A histidine, one of several clustered on neighbouring helices, is the landmark of this site on the putative damage-inducible protein DinB. Nearby lie a tryptophan, some arginines and a leucine-bearing strand that runs into a loop.

Target sequence: MLAQTDYSAWATRLVLDVCSQLTPEQLDSELGASHSSVLRTLRHIHDGERVWLRRLIEVDNVRLPPGPAPEHSFELIVQSWPELWRGYREWIEAASEDELTEEISTLLPSTVLAGGAELRVPRWQIVLHAVNHSTFHRGQIITMLRSLGVTPPATDLTFYCLTL

Starting binder, a 69-residue minibinder: SYGPKAAFLTDEQLDRLEAYADAVAKGELENTDEAVAEFAESLGTEDPDRAEFIIYDLVLFNEDAYDAR

Predicted starting complex, target first:
Amino acid sequence: MLAQTDYSAWATRLVLDVCSQLTPEQLDSELGASHSSVLRTLRHIHDGERVWLRRLIEVDNVRLPPGPAPEHSFELIVQSWPELWRGYREWIEAASEDELTEEISTLLPSTVLAGGAELRVPRWQIVLHAVNHSTFHRGQIITMLRSLGVTPPATDLTFYCLTL
Amino acid sequence: SYGPKAAFLTDEQLDRLEAYADAVAKGELENTDEAVAEFAESLGTEDPDRAEFIIYDLVLFNEDAYDAR
Repeated sequence: MLAQTDYSAWATRLVLDVCSQLTPEQLDSELGASHSSVLRTLRHIHDGERVWLRRLIEVDNVRLPPGPAPEHSFELIVQSWPELWRGYREWIEAASEDELTEEISTLLPSTVLAGGAELRVPRWQIVLHAVNHSTFHRGQIITMLRSLGVTPPATDLTFYCLTL
Repeated sequence: SYGPKAAFLTDEQLDRLEAYADAVAKGELENTDEAVAEFAESLGTEDPDRAEFIIYDLVLFNEDAYDAR
């Protein structure tokens, strides 16, 4: 579990380092995906990680404080992401087996599944989903970087494992 | 159906919530914590914090469903 979230943080850092060298025009460039640009895809990854971390740490009906800055400029995303990575690490390190296996509710909209649905999933699946969702969208960013003529970083899990 | 976690919402409130989450995912409305909280309060539900929770789940799934197209 912890190795998976540490991998995701490592891979995202490498992508951010390359993206920090892009011009504002390159960050916003429309490249044909539904999220359409490097910056919008980064925002989507960041939003997902934030929402799912809140799912992991929320106790029923306890209001959490507001999340990180609502404007997702590249600079704000870079500044706020380490807090998310620390949150996942701290939660996983403290979680009991009962907490990892406790099922929580998430909802599928009617646009995804006719009539909508409730999914009951254990918390460990939320963690793996966060890692896999971010990995999927990083693949889209890799493709966008190539379309911009920029060499993307090597983010395969095997490369992360070599750093251990 | 959305089951017991959404049972606190009337059918009308749920319809409004789904339409809101769809509009946010399409970029037609702001995706900020403040805007979502204001919408959730405007629903008139007994649990606006829980409504926010549902909105975020739906927005993320809608965004990914649109990305897959």

All structures and binding outcomes here come from computational prediction, and none is measured. The binder lays its third helix across the site, with Asp64 facing the target's His44, His133 and His137, while its N-terminal loop rests by the strand. Each variant is made from the running best and compared with it, and substitutions are always in the binder.

Briefly, what does Y56F do to binding? It has no predicted effect, and the starting design remains the running best. Tyr56, on the third helix, lies against the target's Val51, whereas phenylalanine leans on target Arg54. The hydroxyl forms no hydrogen bond to the target, which may be why it is dispensable.

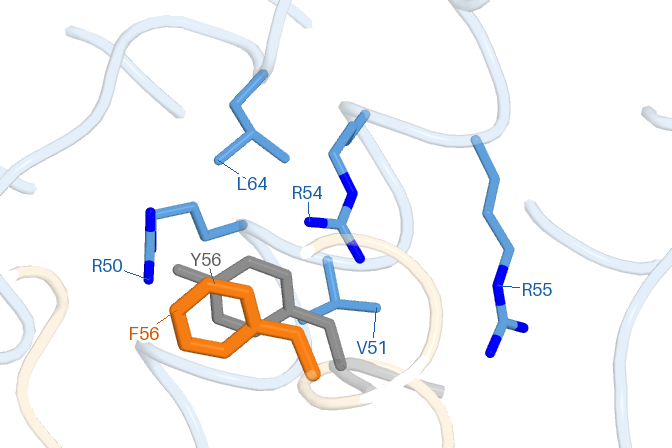
Y56F near Val51 and Arg54, with the old side chain in gray, the new one in orange and target residues in blue. Only one of the repeated predictions is pictured each time, with dashes for its possible hydrogen bonds; the text goes by what most predictions agree on, which may be fewer bonds.

Should L60I be considered a gain-of-binding variant? Yes, it gains predicted binding and becomes the running best. Leu60, on the same helix, covers the target's Gly48, Val51 and Trp52. Isoleucine keeps Gly48 and Trp52 and trades Val51 for target His44 and Asp47. Branching closer to the backbone seems to give a snugger fit over the hollow that glycine leaves.

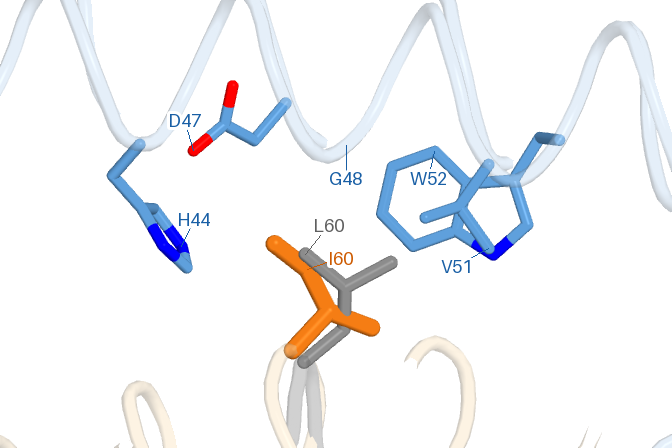
L60I among target His44, Asp47, Gly48, Val51 and Trp52.

What is the call on K5R/N62S: keep, cut or indifferent? Keep; modelled binding improves, and the pair enters the running best. In the N-terminal loop, Lys5 touches target Ser105, while arginine also reaches Leu107 and Arg55, despite the latter's like charge. On the third helix, Ser62 retains the asparagine's hydrogen bond to target Thr111 but leaves Pro109. Binder Asp57 loses its salt bridge to Arg55. The arginine's wider reach may help, but neither substitution can be credited alone.

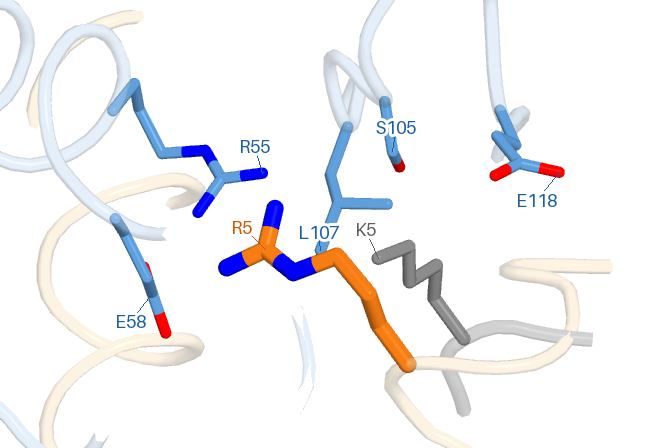
K5R beside target Arg55, Ser105 and Leu107.

Would E18M/F53L be a gain or a loss for binding? A large predicted loss, so both are dropped. On the first helix, Met18 gives up the glutamate's hydrogen bond to target Ser110 and sits against Pro109. Leu53, on the third, meets target Arg54 as phenylalanine does. The binder's N-terminal loop also loses contacts with target Gly116, Pro109 and Leu107, which may contribute, though the blame cannot be assigned to either substitution.

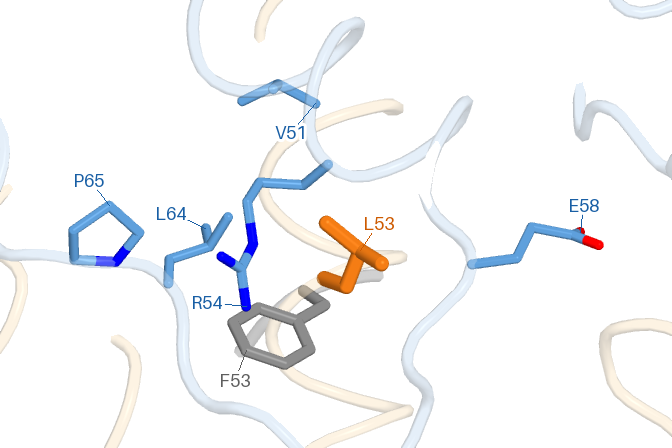
F53L near target Val51, Arg54 and Glu58.

Does D64Q compromise binding? Yes, severely in the prediction, and it is discarded. Asp64 hydrogen-bonds to the target's His35, His44, His133 and His137. Glutamine abandons them and only grazes target Trp52, while binder Ile60 slips off His44, Asp47 and Gly48. A longer, neutral amide apparently cannot replace a compact carboxylate among these histidines.

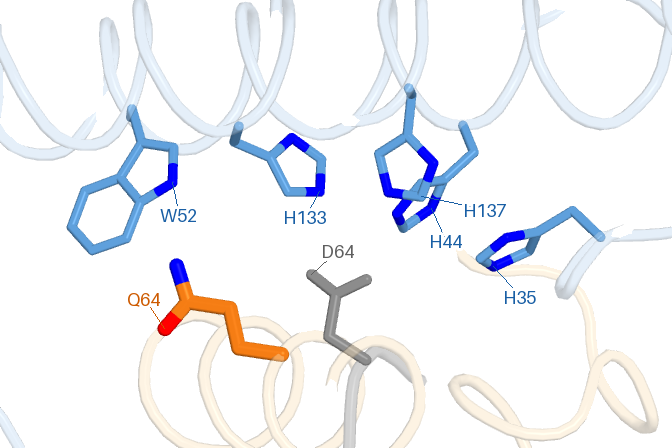
D64Q with target His35, His44, Trp52, His133 and His137.

In brief, how does Y66K affect binding? It impairs predicted binding and is not kept. Tyr66, late in the third helix, rests on target Thr111, whereas lysine finds no lasting partner. Binder Asp64 and Asp67 also lose hydrogen bonds to target His35, so the ring may help steady this end of the helix.

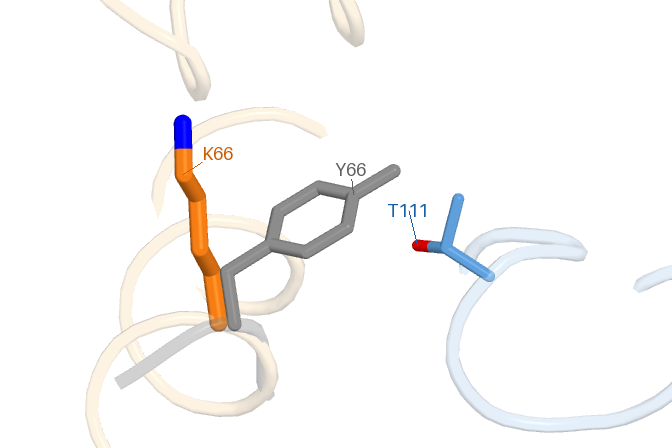
Y66K beside target Thr111.

Does F53D/D57E count as a gain-of-binding variant? Yes, it gains computed binding and takes over as the running best. Where Phe53 merely leans on target Arg54, aspartate forms a salt bridge. One turn along, Asp57 hardly reaches the target, but the longer glutamate pairs with Arg55, lies against Val51 and Leu107, and hydrogen-bonds to the Leu107 backbone. Well-placed acids plausibly suit these arginines, although their separate contributions are unknown.

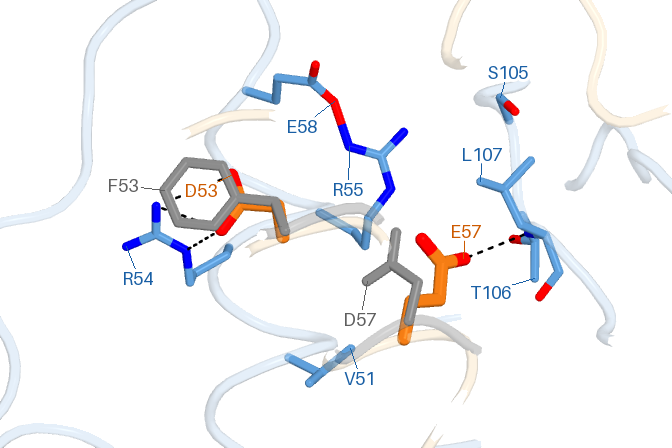
F53D/D57E with target Val51, Arg54, Arg55 and Leu107.

Keep, cut or indifferent on F61D/E63G? Cut; predicted binding worsens. Phe61, on the third helix, nestles among the target's Trp52, Thr106, Leu108 and Pro109, and aspartate retains only Pro109. Nearby, Gly63 forfeits the glutamate's hydrogen bond to target His44. A charge on a largely nonpolar patch could be costly, as could a flexible glycine within a helix.

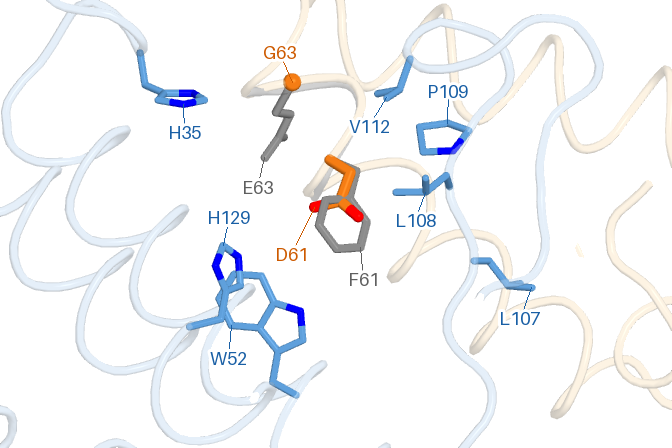
F61D/E63G near target His35, Trp52, Leu108 and Pro109.

Is R5K/N31Q a gain or a loss? A modelled loss, leaving the running best unchanged. Lys5 keeps the arginine's contacts with target Ser105 and Leu107 but no longer lies against Arg55. In the loop before the second helix, Asn31 hydrogen-bonds to target Asp47, which glutamine only brushes. Either lost contact could matter.

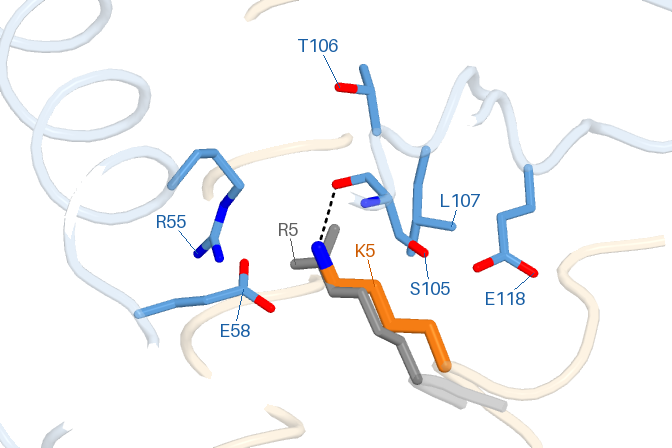
R5K near target Arg55, Ser105 and Leu107.

Can you tell whether E63I/D64N compromises binding? It does, heavily in the model, and the pair is dropped. Ile63 touches target His44 but cannot hydrogen-bond to it as glutamate does. Asn64 keeps bonds to target His44 and His133 while losing His35 and His137. Even an amide of aspartate's size may be a poor substitute, though the change at 63 clouds that inference.

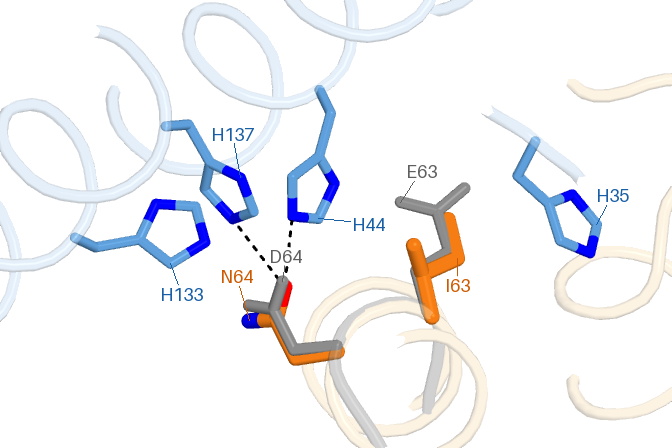
E63I/D64N among target His35, His44, His133 and His137.

Briefly, what does D64A mean for binding? It sharply impairs predicted binding and is set aside. Alanine loses the aspartate's whole network with the target's histidines and makes no stable contact instead. With nothing else substituted, this points to Asp64 as an anchor.

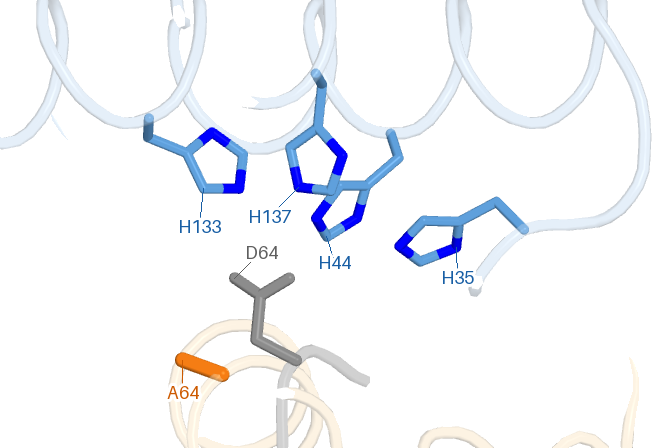
D64A facing target His35, His44, His133 and His137.

Should F61Y be considered a gain-of-binding variant? Yes, it gains binding in the prediction and becomes the running best. Like phenylalanine, tyrosine sits against the target's Trp52, Leu108 and Pro109, but it also touches Leu107 and hydrogen-bonds to Trp52 and Thr106. Binder Glu57 picks up a bond to Thr106 too. The pocket seems to reward a ring whose polar tip can satisfy groups at its rim.

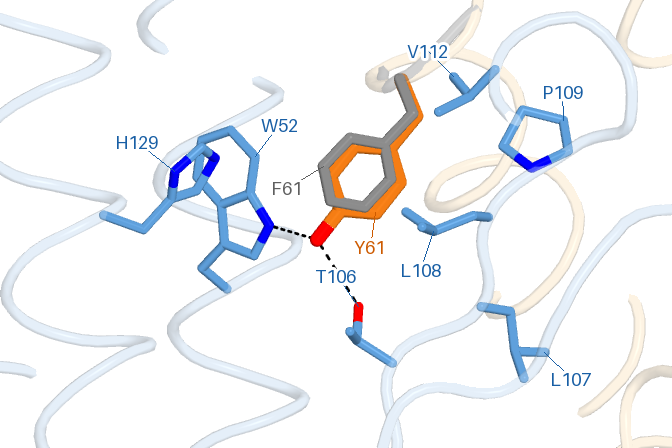
F61Y with target Trp52, Thr106, Leu107, Leu108 and Pro109.

What is the call on R69K: keep, cut or indifferent? Indifferent; computed binding is flat, so arginine stays. The C-terminal Arg69 hydrogen-bonds to the backbone of target Thr111, and lysine holds no contact. A bond from a presumably mobile chain end appears to be worth little.

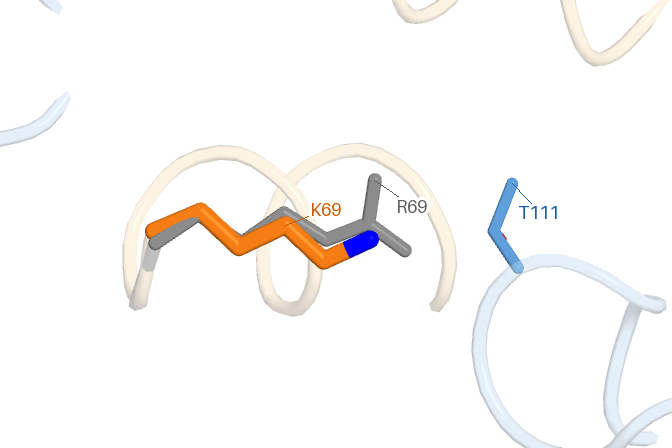
R69K near target Thr111.

Would E63W be a gain or a loss for binding? A predicted loss, and it is not adopted. Tryptophan spreads over the target's Ser36, His44 and His137 but gives up the glutamate's hydrogen bond to His44. Binder Asp64 also stops pressing against that histidine. The added surface apparently fails to repay the lost polar contact.

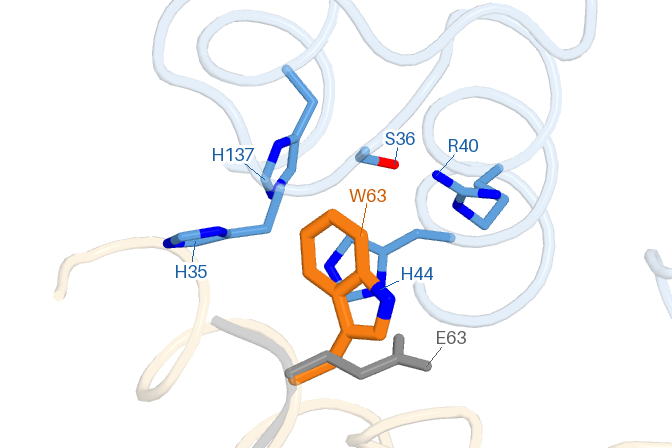
E63W beside target Ser36, His44 and His137.

Does E63T compromise binding? Yes, modelled binding suffers, and glutamate stays. Threonine still touches target His44, but the hydrogen bond is gone. It is probably too short to bring its hydroxyl into position.

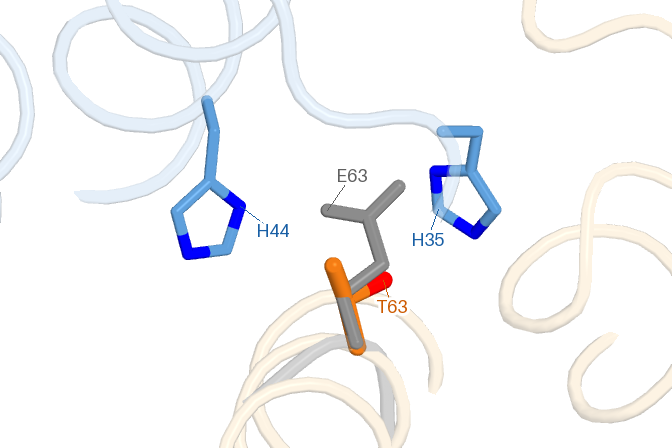
E63T near target His35 and His44.

In short, how does R50Y/D53A affect binding? It greatly impairs predicted binding, so neither is kept. Early in the third helix, Arg50 skims target Asn61 and Val62, and tyrosine just as lightly meets Arg55 and Ser105. Ala53 loses the aspartate's salt bridge to target Arg54, and the binder's N-terminus loses contacts with target Gly116 and Glu118. The missing bridge is a plausible cause, but the tyrosine may share responsibility.

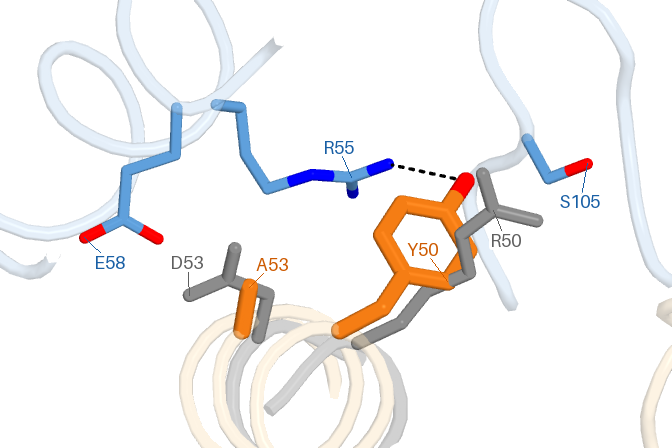
R50Y/D53A near target Arg55, Glu58 and Ser105, with the old binder laid onto the new pose.

Does E63Q qualify as a gain-of-binding variant? No, it is neutral in the prediction, and the running best stands. Glutamine both touches target His44 and hydrogen-bonds to it, just as glutamate does. Taken with tryptophan and threonine, this suggests that position 63 needs the hydrogen bond more than the charge.

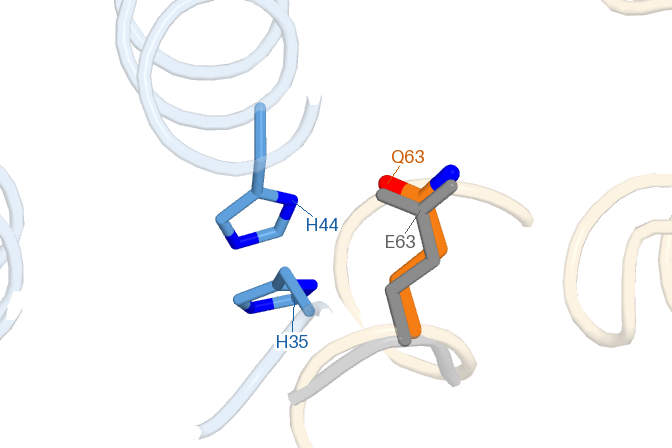
E63Q near target His35 and His44.

Keep, cut or indifferent on I60E? Cut; computed binding worsens markedly. Glutamate hydrogen-bonds to target His44 and the Gly48 backbone, yet loses the isoleucine's contacts with target Asp47 and Val51. Burying a charge beside Trp52, close to the acidic Asp47, probably costs more than the new bonds return.

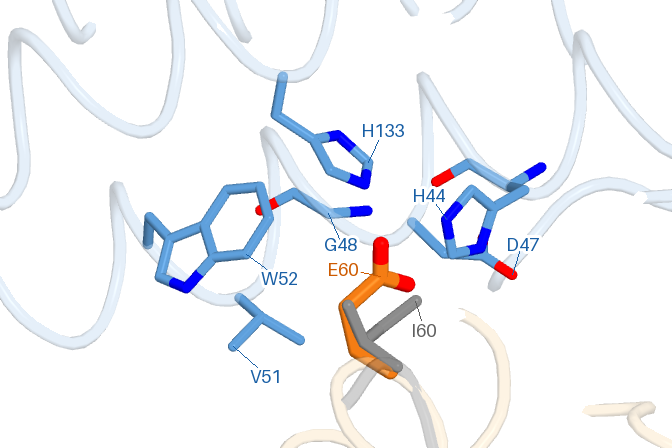
I60E among target His44, Asp47, Gly48, Val51 and Trp52.

Is D67E a gain or a loss? Neither, by prediction, so aspartate stays. Near the end of the third helix, Asp67 hydrogen-bonds to the target's Ser34 and Gln140 and touches His35. Glutamate keeps the Gln140 bond and still rests on Ser34, but loses the Ser34 bond and the His35 contact. This edge of the site seems to accept either length of acid.

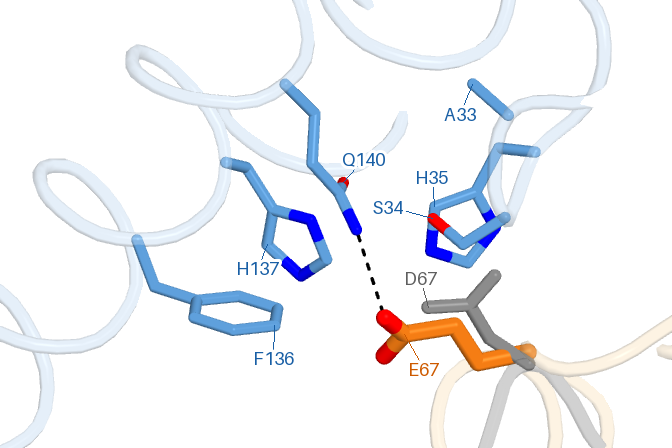
D67E near target Ser34, His35 and Gln140.

The best design overall carries K5R/F53D/D57E/L60I/F61Y/N62S. It is predicted to bind far better than the starting design, with a confidently modelled interface.

Final binder sequence: SYGPRAAFLTDEQLDRLEAYADAVAKGELENTDEAVAEFAESLGTEDPDRAEDIIYELVIYSEDAYDAR

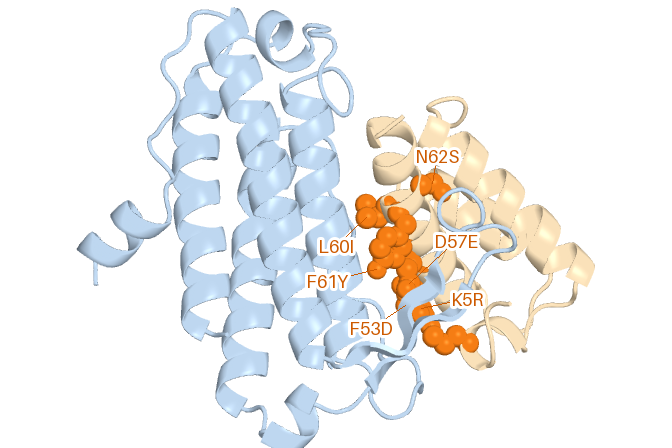
The whole final complex, with the target in pale blue, the binder in pale orange and the side chains that differ from the start as orange spheres.

The predictions favor a binder whose third helix holds Asp64 against the target's His44, His133 and His137. Beside it, position 63 does best with a long hydrogen-bonding side chain for His44, either glutamate or glutamine. Position 60 favors the branched, nonpolar isoleucine over target Gly48, and position 61 a tyrosine that combines ring contact with bonds to target Trp52 and Thr106. Tyrosine is also preferred to lysine at 66, against target Thr111.

Asp53 and Glu57, facing the target's Arg54 and Arg55, are favored as a pair, as are the binder's Arg5 and Ser62. Positions 56, 67 and 69 tolerate the conservative substitutions tried. The predictions argue against replacing Asp64, burying an acid at 60 or giving up the hydrogen bond at 63, and less directly against removing the ring at 61.